The target is a helix-turn-helix domain-containing protein from Streptococcus, possibly just one domain of it.

Target sequence: MNFFYEVKAKEWLSIIINDYYSQQKEKKINPDDNQALDNVKHYINDHLTTTIPQDLLAKIAMMSKTKLKNLFKFKYNMTITEYIQEQRMNLAEHLLTTTQLEIKEVANAVGYKSHSRFSSLFKKYIGVYPHELKKQTTLLSTRLPCDTCCNQTCQLQNNS

Starting nanobody binder, numbered sequentially along the chain: QVQLVESGGGLVQAGGSLRLSCAASGRTSSILSMGWFRQAPGKERDIVAAIVLGRPVTYYADSVKGRFTISRDNAKNTVYLQMNSLKPEDTAVYYCNAYGGNPRTGRTYDSWGQGTQVTVSS

Modelled complex:
């Protein structure tokens, strides 16, 4: 119960801190390169569940693959591959908490055919296995924002 | 950061149809899915339908399968809910939802519209 809210509070602080550092790094990158990184991020989000070749991203950014990888890592403090995986796991968590889709259906929806690989990545990025999140969400109705609602603990152990 | 505007609600007789629209504006490049929720008086807000962007995967609550269709306008950040064969139990405030996330942090964003009333008379 309480550890769930403690994990979520730490995640909120991490979000605020990381947003601040990302904004400071954006000031150190020329405006055209910042726009290109934004275009790459937009393409990834629009095609999240598909195969995304890094050569294509470099073309979208009008950069070499090496420059793109270095700038992306610099600005966002993660690799492009890590970003894609984390965004997929965030979407999977959302689907598991808001729908009645089965775990296999969620895995397929976010681009994974292997349930085992999906579950491992989900644990890595969210902090619990998908079945643990689904069981806890069924017992806890916390979809409405209520920061004073302390009766339940959910899978707020995500790091994305 | 993302603003959602619903339209298309109203009063309709049982068996009739309505089409809800939800236009997203603002920082829409981070949106990963959009959907519709509804809340009847005295009940919790429940999901009706959702669409995952990219590979268009759709989800429907069992109570609306076969009657409701969610779709997205490819040229706009707009989703639609086509509601056919409406029943009195579909009466509720319908809310649009957009879900997205930040690249590094694990924090998710849910954006909500103000809601549009759908009333189905017997």
């Amino acid at each position: 119960m309480n550890f769930f809210y403690e994990v979520k509070a730490k995640e909120w602080l991490s979000i605020i801190i990381n947003d601040y550092y990302s904004q400071q790094k954006e000031k150190k990158i020329n405006p055209d390169d910042n726009q290109a990184l934004d275009n790459v991020k937009h393409y990834i989000n629009d095609h999240l569940t598909t195969t995304i070749p890094q050569d294509l991203l470099a073309k979208i950014a009008m950069m070499s693959k090496t420059k793109l990888k270095n700038l992306f890592k610099f600005k966002y403090n993660m690799t492009i591959t890590e970003y894609i995986q984390e965004q997929r796991m965030n979407l999977a968590e959302h689907l598991l908490t808001t729908t009645q889709l089965e775990i296999k259906e969620v895995a397929n929806a976010v681009g994974y055919k292997s349930h085992s690989r999906f579950s491992s990545l989900f644990k890595k990025y969210i902090g619990v296995y998908p079945h643990e999140l689904k069981k806890q969400t069924t017992l806890l109705s916390t979809r409405l924002p209520c920061d004073t609602c302390c009766n339940q603990t959910c899978q707020l152990q995500n790091n994305s | 950061q993302v603003q959602l505007v619903e339209s298309g609600g109203g009063l309709v007789q049982a068996g009739g149809s309505l089409r809800l629209s939800c236009a997203a504006s603002g920082r829409t490049s981070s949106i990963l899915s959009m959907g519709w929720f509804r809340q009847a008086p005295g009940k919790e807000r429940d999901i009706v339908a959702a669409i995952v962007l990219g590979r268009p995967v759709t989800y429907y609550a069992d109570s609306v399968k076969g009657r409701f269709t969610i779709s997205r306008d490819n040229a706009k950040n707009t989703v639609y809910l086509q509601m056919n064969s409406l029943k009195p139990e579909d009466t509720a405030v319908y809310y649009c939802n957009a879900y997205g996330g930040n690249p590094r942090t694990g924090r998710t964003y849910d954006s909500w519209g103000q809601g549009t009333q759908v009333t189905v008379s017997s």

All structures and binding effects described here are computed, not measured.

## S33Y

Should S33Y go into an affinity-maturation round, given that the binder's Ser33 in CDR1 only grazes target Leu91 and His94? No; it is predicted to undermine binding, so the starting design remains the baseline. The variant has no reliable pose, perhaps because tyrosine is too bulky here.

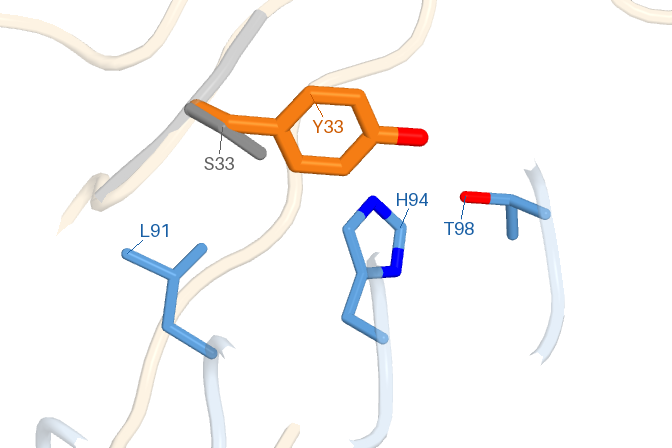
S33Y is laid onto the baseline pose near target Leu91, His94 and Thr98, with the old side chain gray, the new one orange and target residues blue. Each close-up shows one of several predicted models, with close polar atoms joined by dashes; a bond that most other predictions lack is treated as absent in the text.

## Y99W and R107P

Should Y99W with R107P be avoided? In the binder's CDR3, Tyr99 lies against target Asn90, Leu91 and His94 and hydrogen-bonds to the Asn90 backbone, while Arg107 touches target Ile15.

Yes, predicted binding drops. No convincing complex emerges, and neither change can be blamed separately.

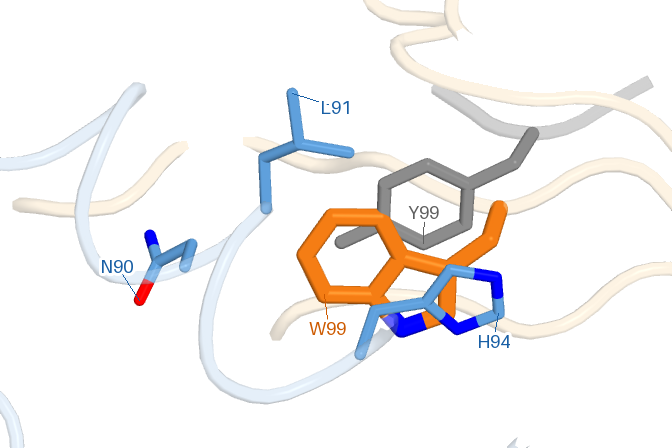
Y99W is shown beside target Asn90, Leu91 and His94.

## Y99L

Would Y99L, which removes the binder's ring from target Asn90, Leu91 and His94, tighten or loosen the grip? It is expected to loosen it. The pose becomes uncertain, possibly because branched leucine cannot reproduce a flat aromatic face.

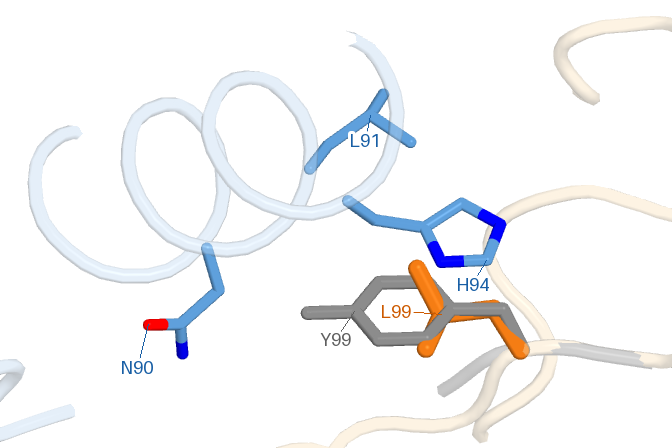
Y99L is laid onto the baseline pose near target Asn90, Leu91 and His94.

## P103M

How would you describe the impact of P103M, where the binder's CDR3 proline meets target Tyr76 and Tyr83? Negligible by prediction, and the baseline keeps proline. Methionine holds both contacts and adds target Lys41 and Phe72, but the pose shifts and binder Arg104 leaves target Asn77. The gains and losses may cancel.

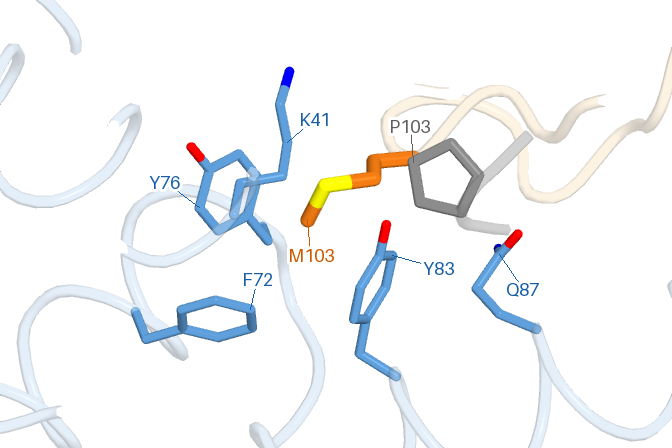
P103M is shown among target Lys41, Phe72, Tyr76 and Tyr83.

## Y59H

Would Y59H compromise the binder's hold? Its CDR2 Tyr59 rests on target loop residues Thr99, Gln100 and Leu101 and hydrogen-bonds to the Gln100 backbone.

Yes, the modelled hold weakens. There is no dependable pose to inspect, but the shorter histidine may fail to supply the same packing and hydrogen bond.

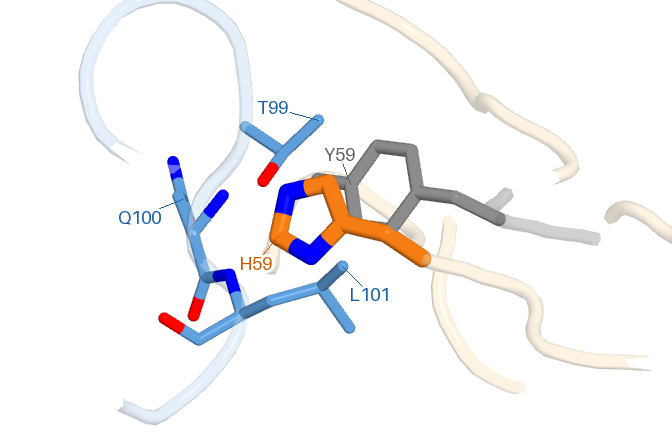
Y59H is shown beside target Thr99, Gln100 and Leu101.

## N97R

Does N97R reduce binding, when the binder's Asn97 in CDR3 only brushes target His94? Yes, computed binding falls. The variant cannot be placed with confidence; a long, charged side chain may be hard to accommodate here.

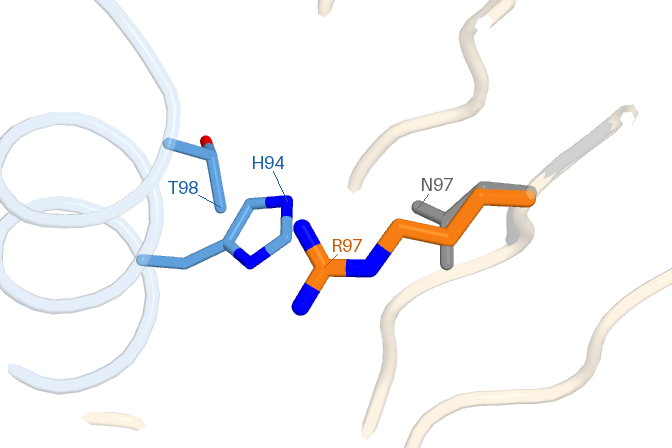
N97R is laid onto the baseline pose near target His94 and Thr98.

## V57F

Does V57F, which enlarges a binder CDR2 residue touching target Ala109, belong in an affinity-maturation round? Yes; it is predicted to boost binding greatly and becomes the baseline. The pose shifts, and phenylalanine reaches target Leu101 as well as Ala109. The ring probably covers this hydrophobic patch more fully than valine does.

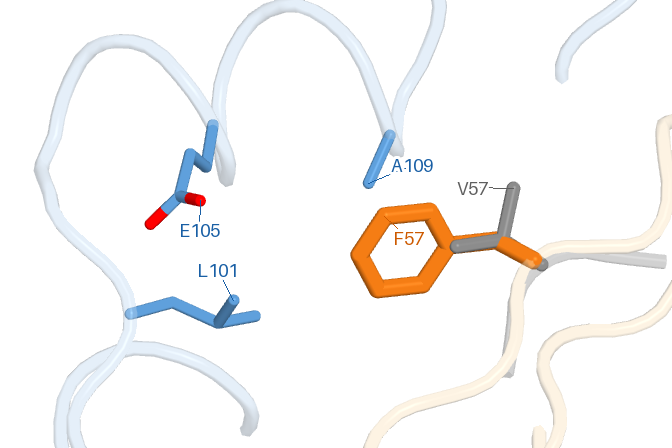
V57F is shown with target Leu101, Glu105 and Ala109.

## Y99L on the Phe57 baseline

Should Y99L be avoided on this baseline, where it again replaces the binder tyrosine that contacts target Asn90, Leu91 and His94? Yes, predicted binding drops sharply. Once more no reliable pose appears, suggesting that better CDR2 packing cannot make up for losing the ring.

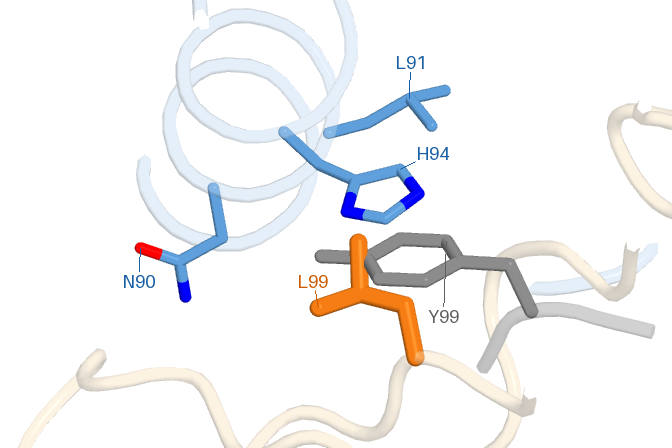
Y99L is shown beside target Asn90, Leu91 and His94.

## F57W

Would F57W tighten or loosen the grip where binder Phe57 covers target Leu101 and Ala109? The modelled grip loosens, so phenylalanine stays. Tryptophan touches the same residues, but the pose moves and binder Arg107 loses target Ile15. The larger ring may exceed what this patch comfortably accepts.

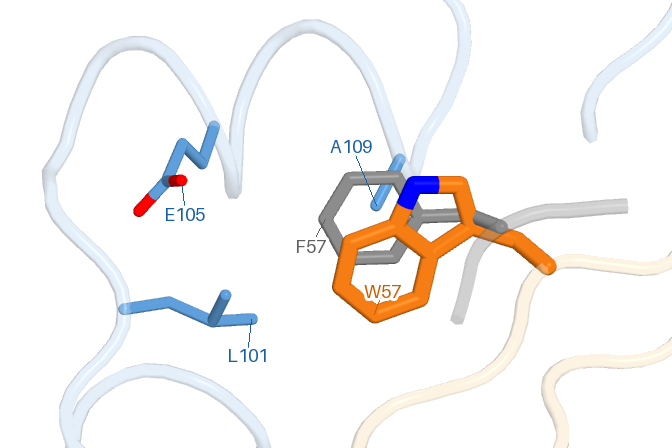
F57W is shown with target Leu101, Glu105 and Ala109.

## R104S

What is the impact of R104S, at a binder CDR3 arginine that now leans on target Tyr76? The predicted impact is positive, and the change joins the baseline. Serine keeps that contact, while binder Pro103 gains target Met78. Shedding the long, charged side chain may let the loop settle better.

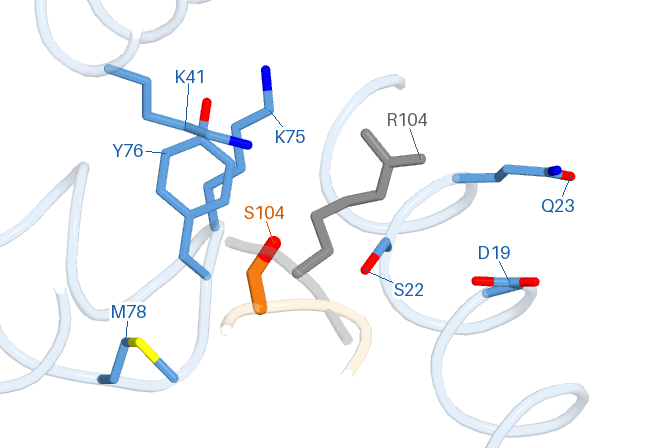
R104S is shown with nearby target residues including Lys75, Tyr76 and Met78.

## G101R

Would G101R compromise the hold, given that the binder's Gly101 in CDR3 hydrogen-bonds through its backbone to target Gln87? Yes, it is expected to do so severely.

Arginine lies against target Glu86, Gln87 and Asn90, forming a salt bridge with Glu86 and a hydrogen bond to Gln87, and binder Tyr59 gains packing against target Gln100. However, the pose shifts: binder Leu32 loses target Gln87, and binder Pro103 loses target Met78 and Glu86. The new polar contacts apparently do not repay the disturbance to neighbouring packing.

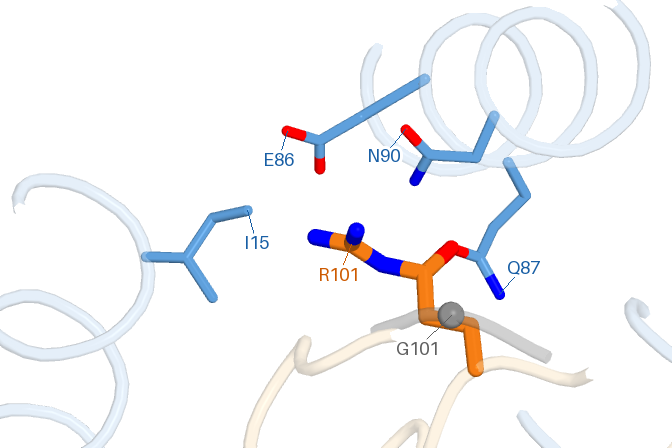
G101R is shown with target Ile15, Glu86, Gln87 and Asn90.

## L32P

Does L32P reduce binding, with the binder's Leu32 in CDR1 nestled among target Asn45, Leu48, Gln87 and Leu91? Yes, predicted binding falls steeply, leaving no trustworthy pose. Proline probably gives up leucine's reach and may also distort the loop backbone.

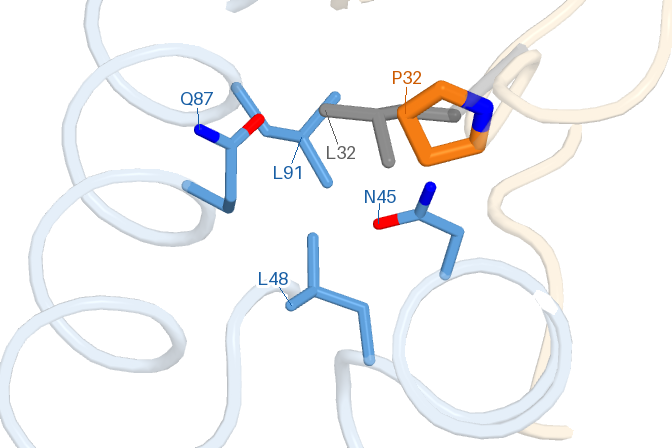
L32P is shown among target Asn45, Leu48, Gln87 and Leu91.

## G101L and N102D

Should G101L and N102D enter an affinity-maturation round together? Binder Gly101 makes its backbone hydrogen bond to target Gln87, and binder Asn102 only skims target Lys41, Tyr83 and Gln87.

No; the pair is predicted to undermine binding badly. Leucine touches target Gln87 without the hydrogen bond, and aspartate finds no lasting partner. In the shifted pose, binder Arg55 gains packing against target Thr49 and Ala109, as does binder Tyr59 against target Gln100. But binder Leu32 loses target Gln87 and Leu91, and binder Pro103 loses target Met78. The resemblance to G101R suggests crowding at position 101, though N102D may contribute.

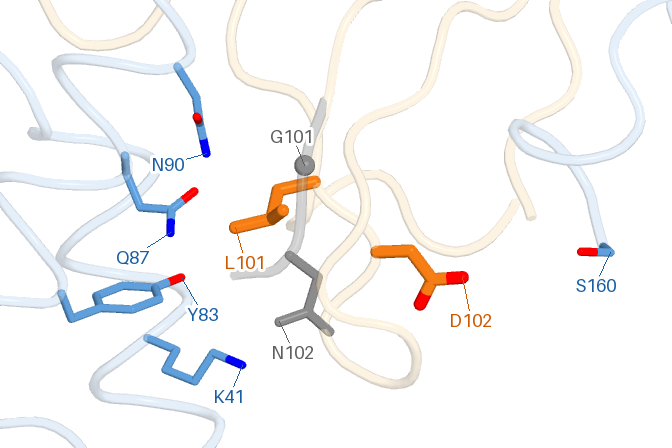
G101L and N102D are shown near target Lys41, Tyr83, Gln87 and Asn90.

## R55G and Y99F

Should R55G with Y99F be avoided? Binder Arg55 in CDR2 hydrogen-bonds through its backbone to target Thr49 and also bonds to the backbone of target Asn108. Binder Tyr99 contacts target Asn90, Leu91 and His94, with its hydroxyl bonded to the Asn90 backbone.

No, the pair boosts predicted binding, and both changes enter the baseline. Phenylalanine keeps the ring contacts without the hydrogen bond, while the new glycine hardly meets target Thr49. As the pose shifts, binder Gly54 trades a backbone hydrogen bond with target Asp46 for bonds with Leu48 and Thr49, and binder Val52 loses target Leu95. A more flexible CDR2 may fit the target loop better, but this variant alone cannot separate the changes.

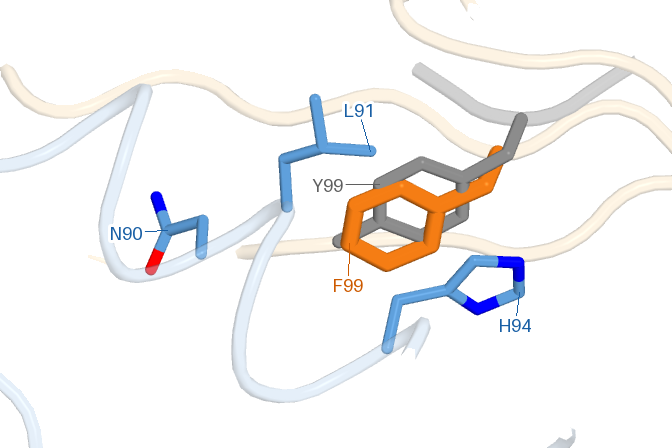
Y99F is shown beside target Asn90, Leu91 and His94.

## F99Q

Would F99Q tighten or loosen the grip where binder Phe99 meets target Asn90, Leu91 and His94? It is computed to loosen it greatly. No credible pose results, consistent with a flexible polar side chain being a poor substitute for a ring on this helix.

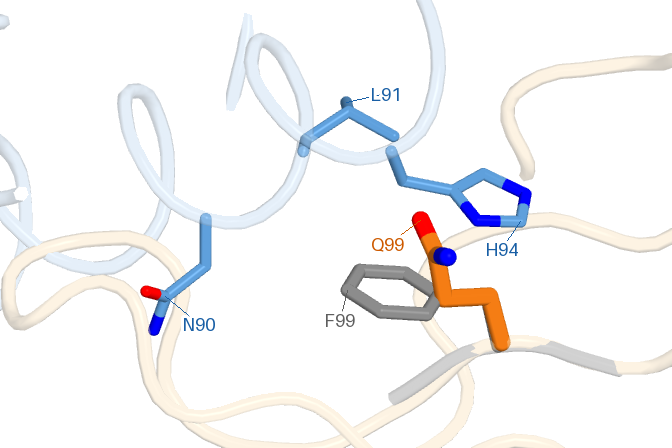
F99Q is laid onto the baseline pose near target Asn90, Leu91 and His94.

## F99Y

How would you describe the impact of F99Y, which restores the hydroxyl to the binder's ring beside target Asn90, Leu91 and His94? It is predicted to be negligible, so phenylalanine stays.

Tyrosine regains the hydrogen bond to the target Asn90 backbone and keeps packing against Asn90 and His94, though not Leu91. Binder Asn102 also gains a hydrogen bond to target Lys41. The ring seems to matter more than the hydroxyl, which points to R55G as the likely source of the earlier paired gain.

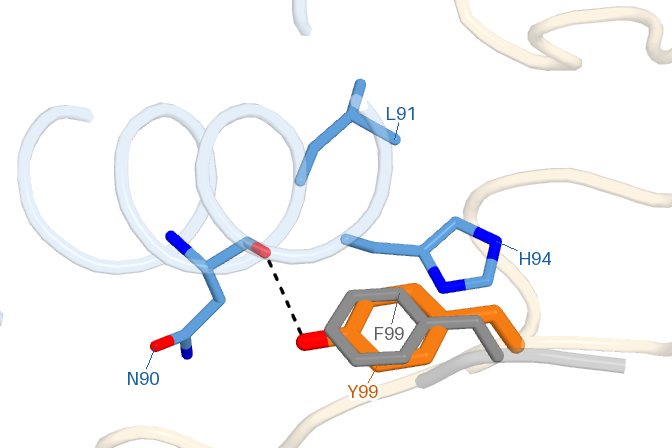
F99Y is shown beside target Asn90, Leu91 and His94.

## S104G

Would S104G compromise the hold by removing the binder side chain that touches target Tyr76? Unlikely; the modelled hold stays about the same, and the baseline keeps serine. Glycine makes no persistent target contact, so the benefit of R104S probably comes from removing arginine.

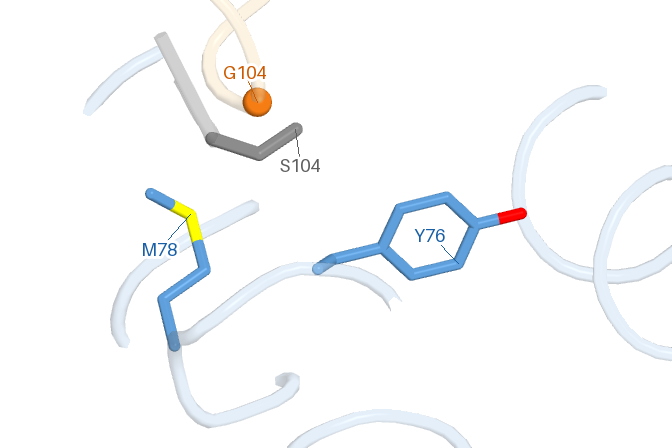
S104G is shown near target Tyr76 and Met78.

## What does this target want from a binder?

The best design carries R55G, V57F, Y99F and R104S. It is predicted to bind far better than the starting nanobody, with a confidently modelled interface.

Final sequence: QVQLVESGGGLVQAGGSLRLSCAASGRTSSILSMGWFRQAPGKERDIVAAIVLGGPFTYYADSVKGRFTISRDNAKNTVYLQMNSLKPEDTAVYYCNAFGGNPSTGRTYDSWGQGTQVTVSS

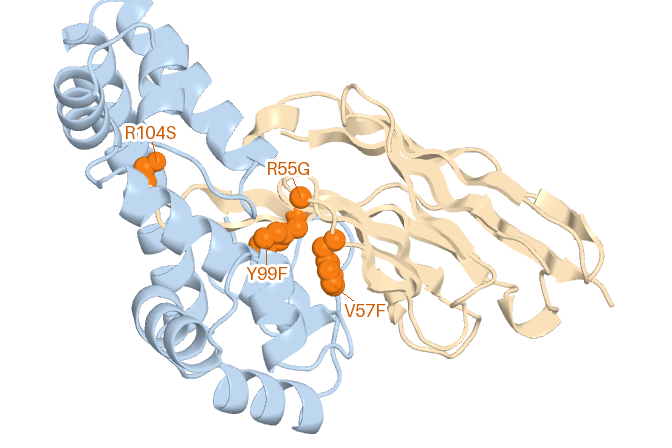
The whole final complex is shown with the target pale blue, the binder pale orange and side chains that differ from the start as orange spheres.

The predictions favor an aromatic ring, phenylalanine or tyrosine, at binder position 99 against the target helix bearing Asn90, Leu91 and His94. At binder position 57, phenylalanine suits target Leu101 and Ala109 better than valine or tryptophan. They also favor keeping binder Leu32 against target Leu48 and Leu91, and binder Tyr59 along the target loop around Gln100.

Elsewhere in the binder's loops, small residues fare best: glycine at 101, serine or glycine at 104, and probably glycine at 55, beside backbone hydrogen bonds to target Leu48 and Thr49.

The predictions argue against bulky replacements at binder positions 33, 97 and 101, proline at 32, histidine at 59, and leucine or glutamine at 99. Extra contacts, even a salt bridge, need not improve predicted binding when they displace existing packing.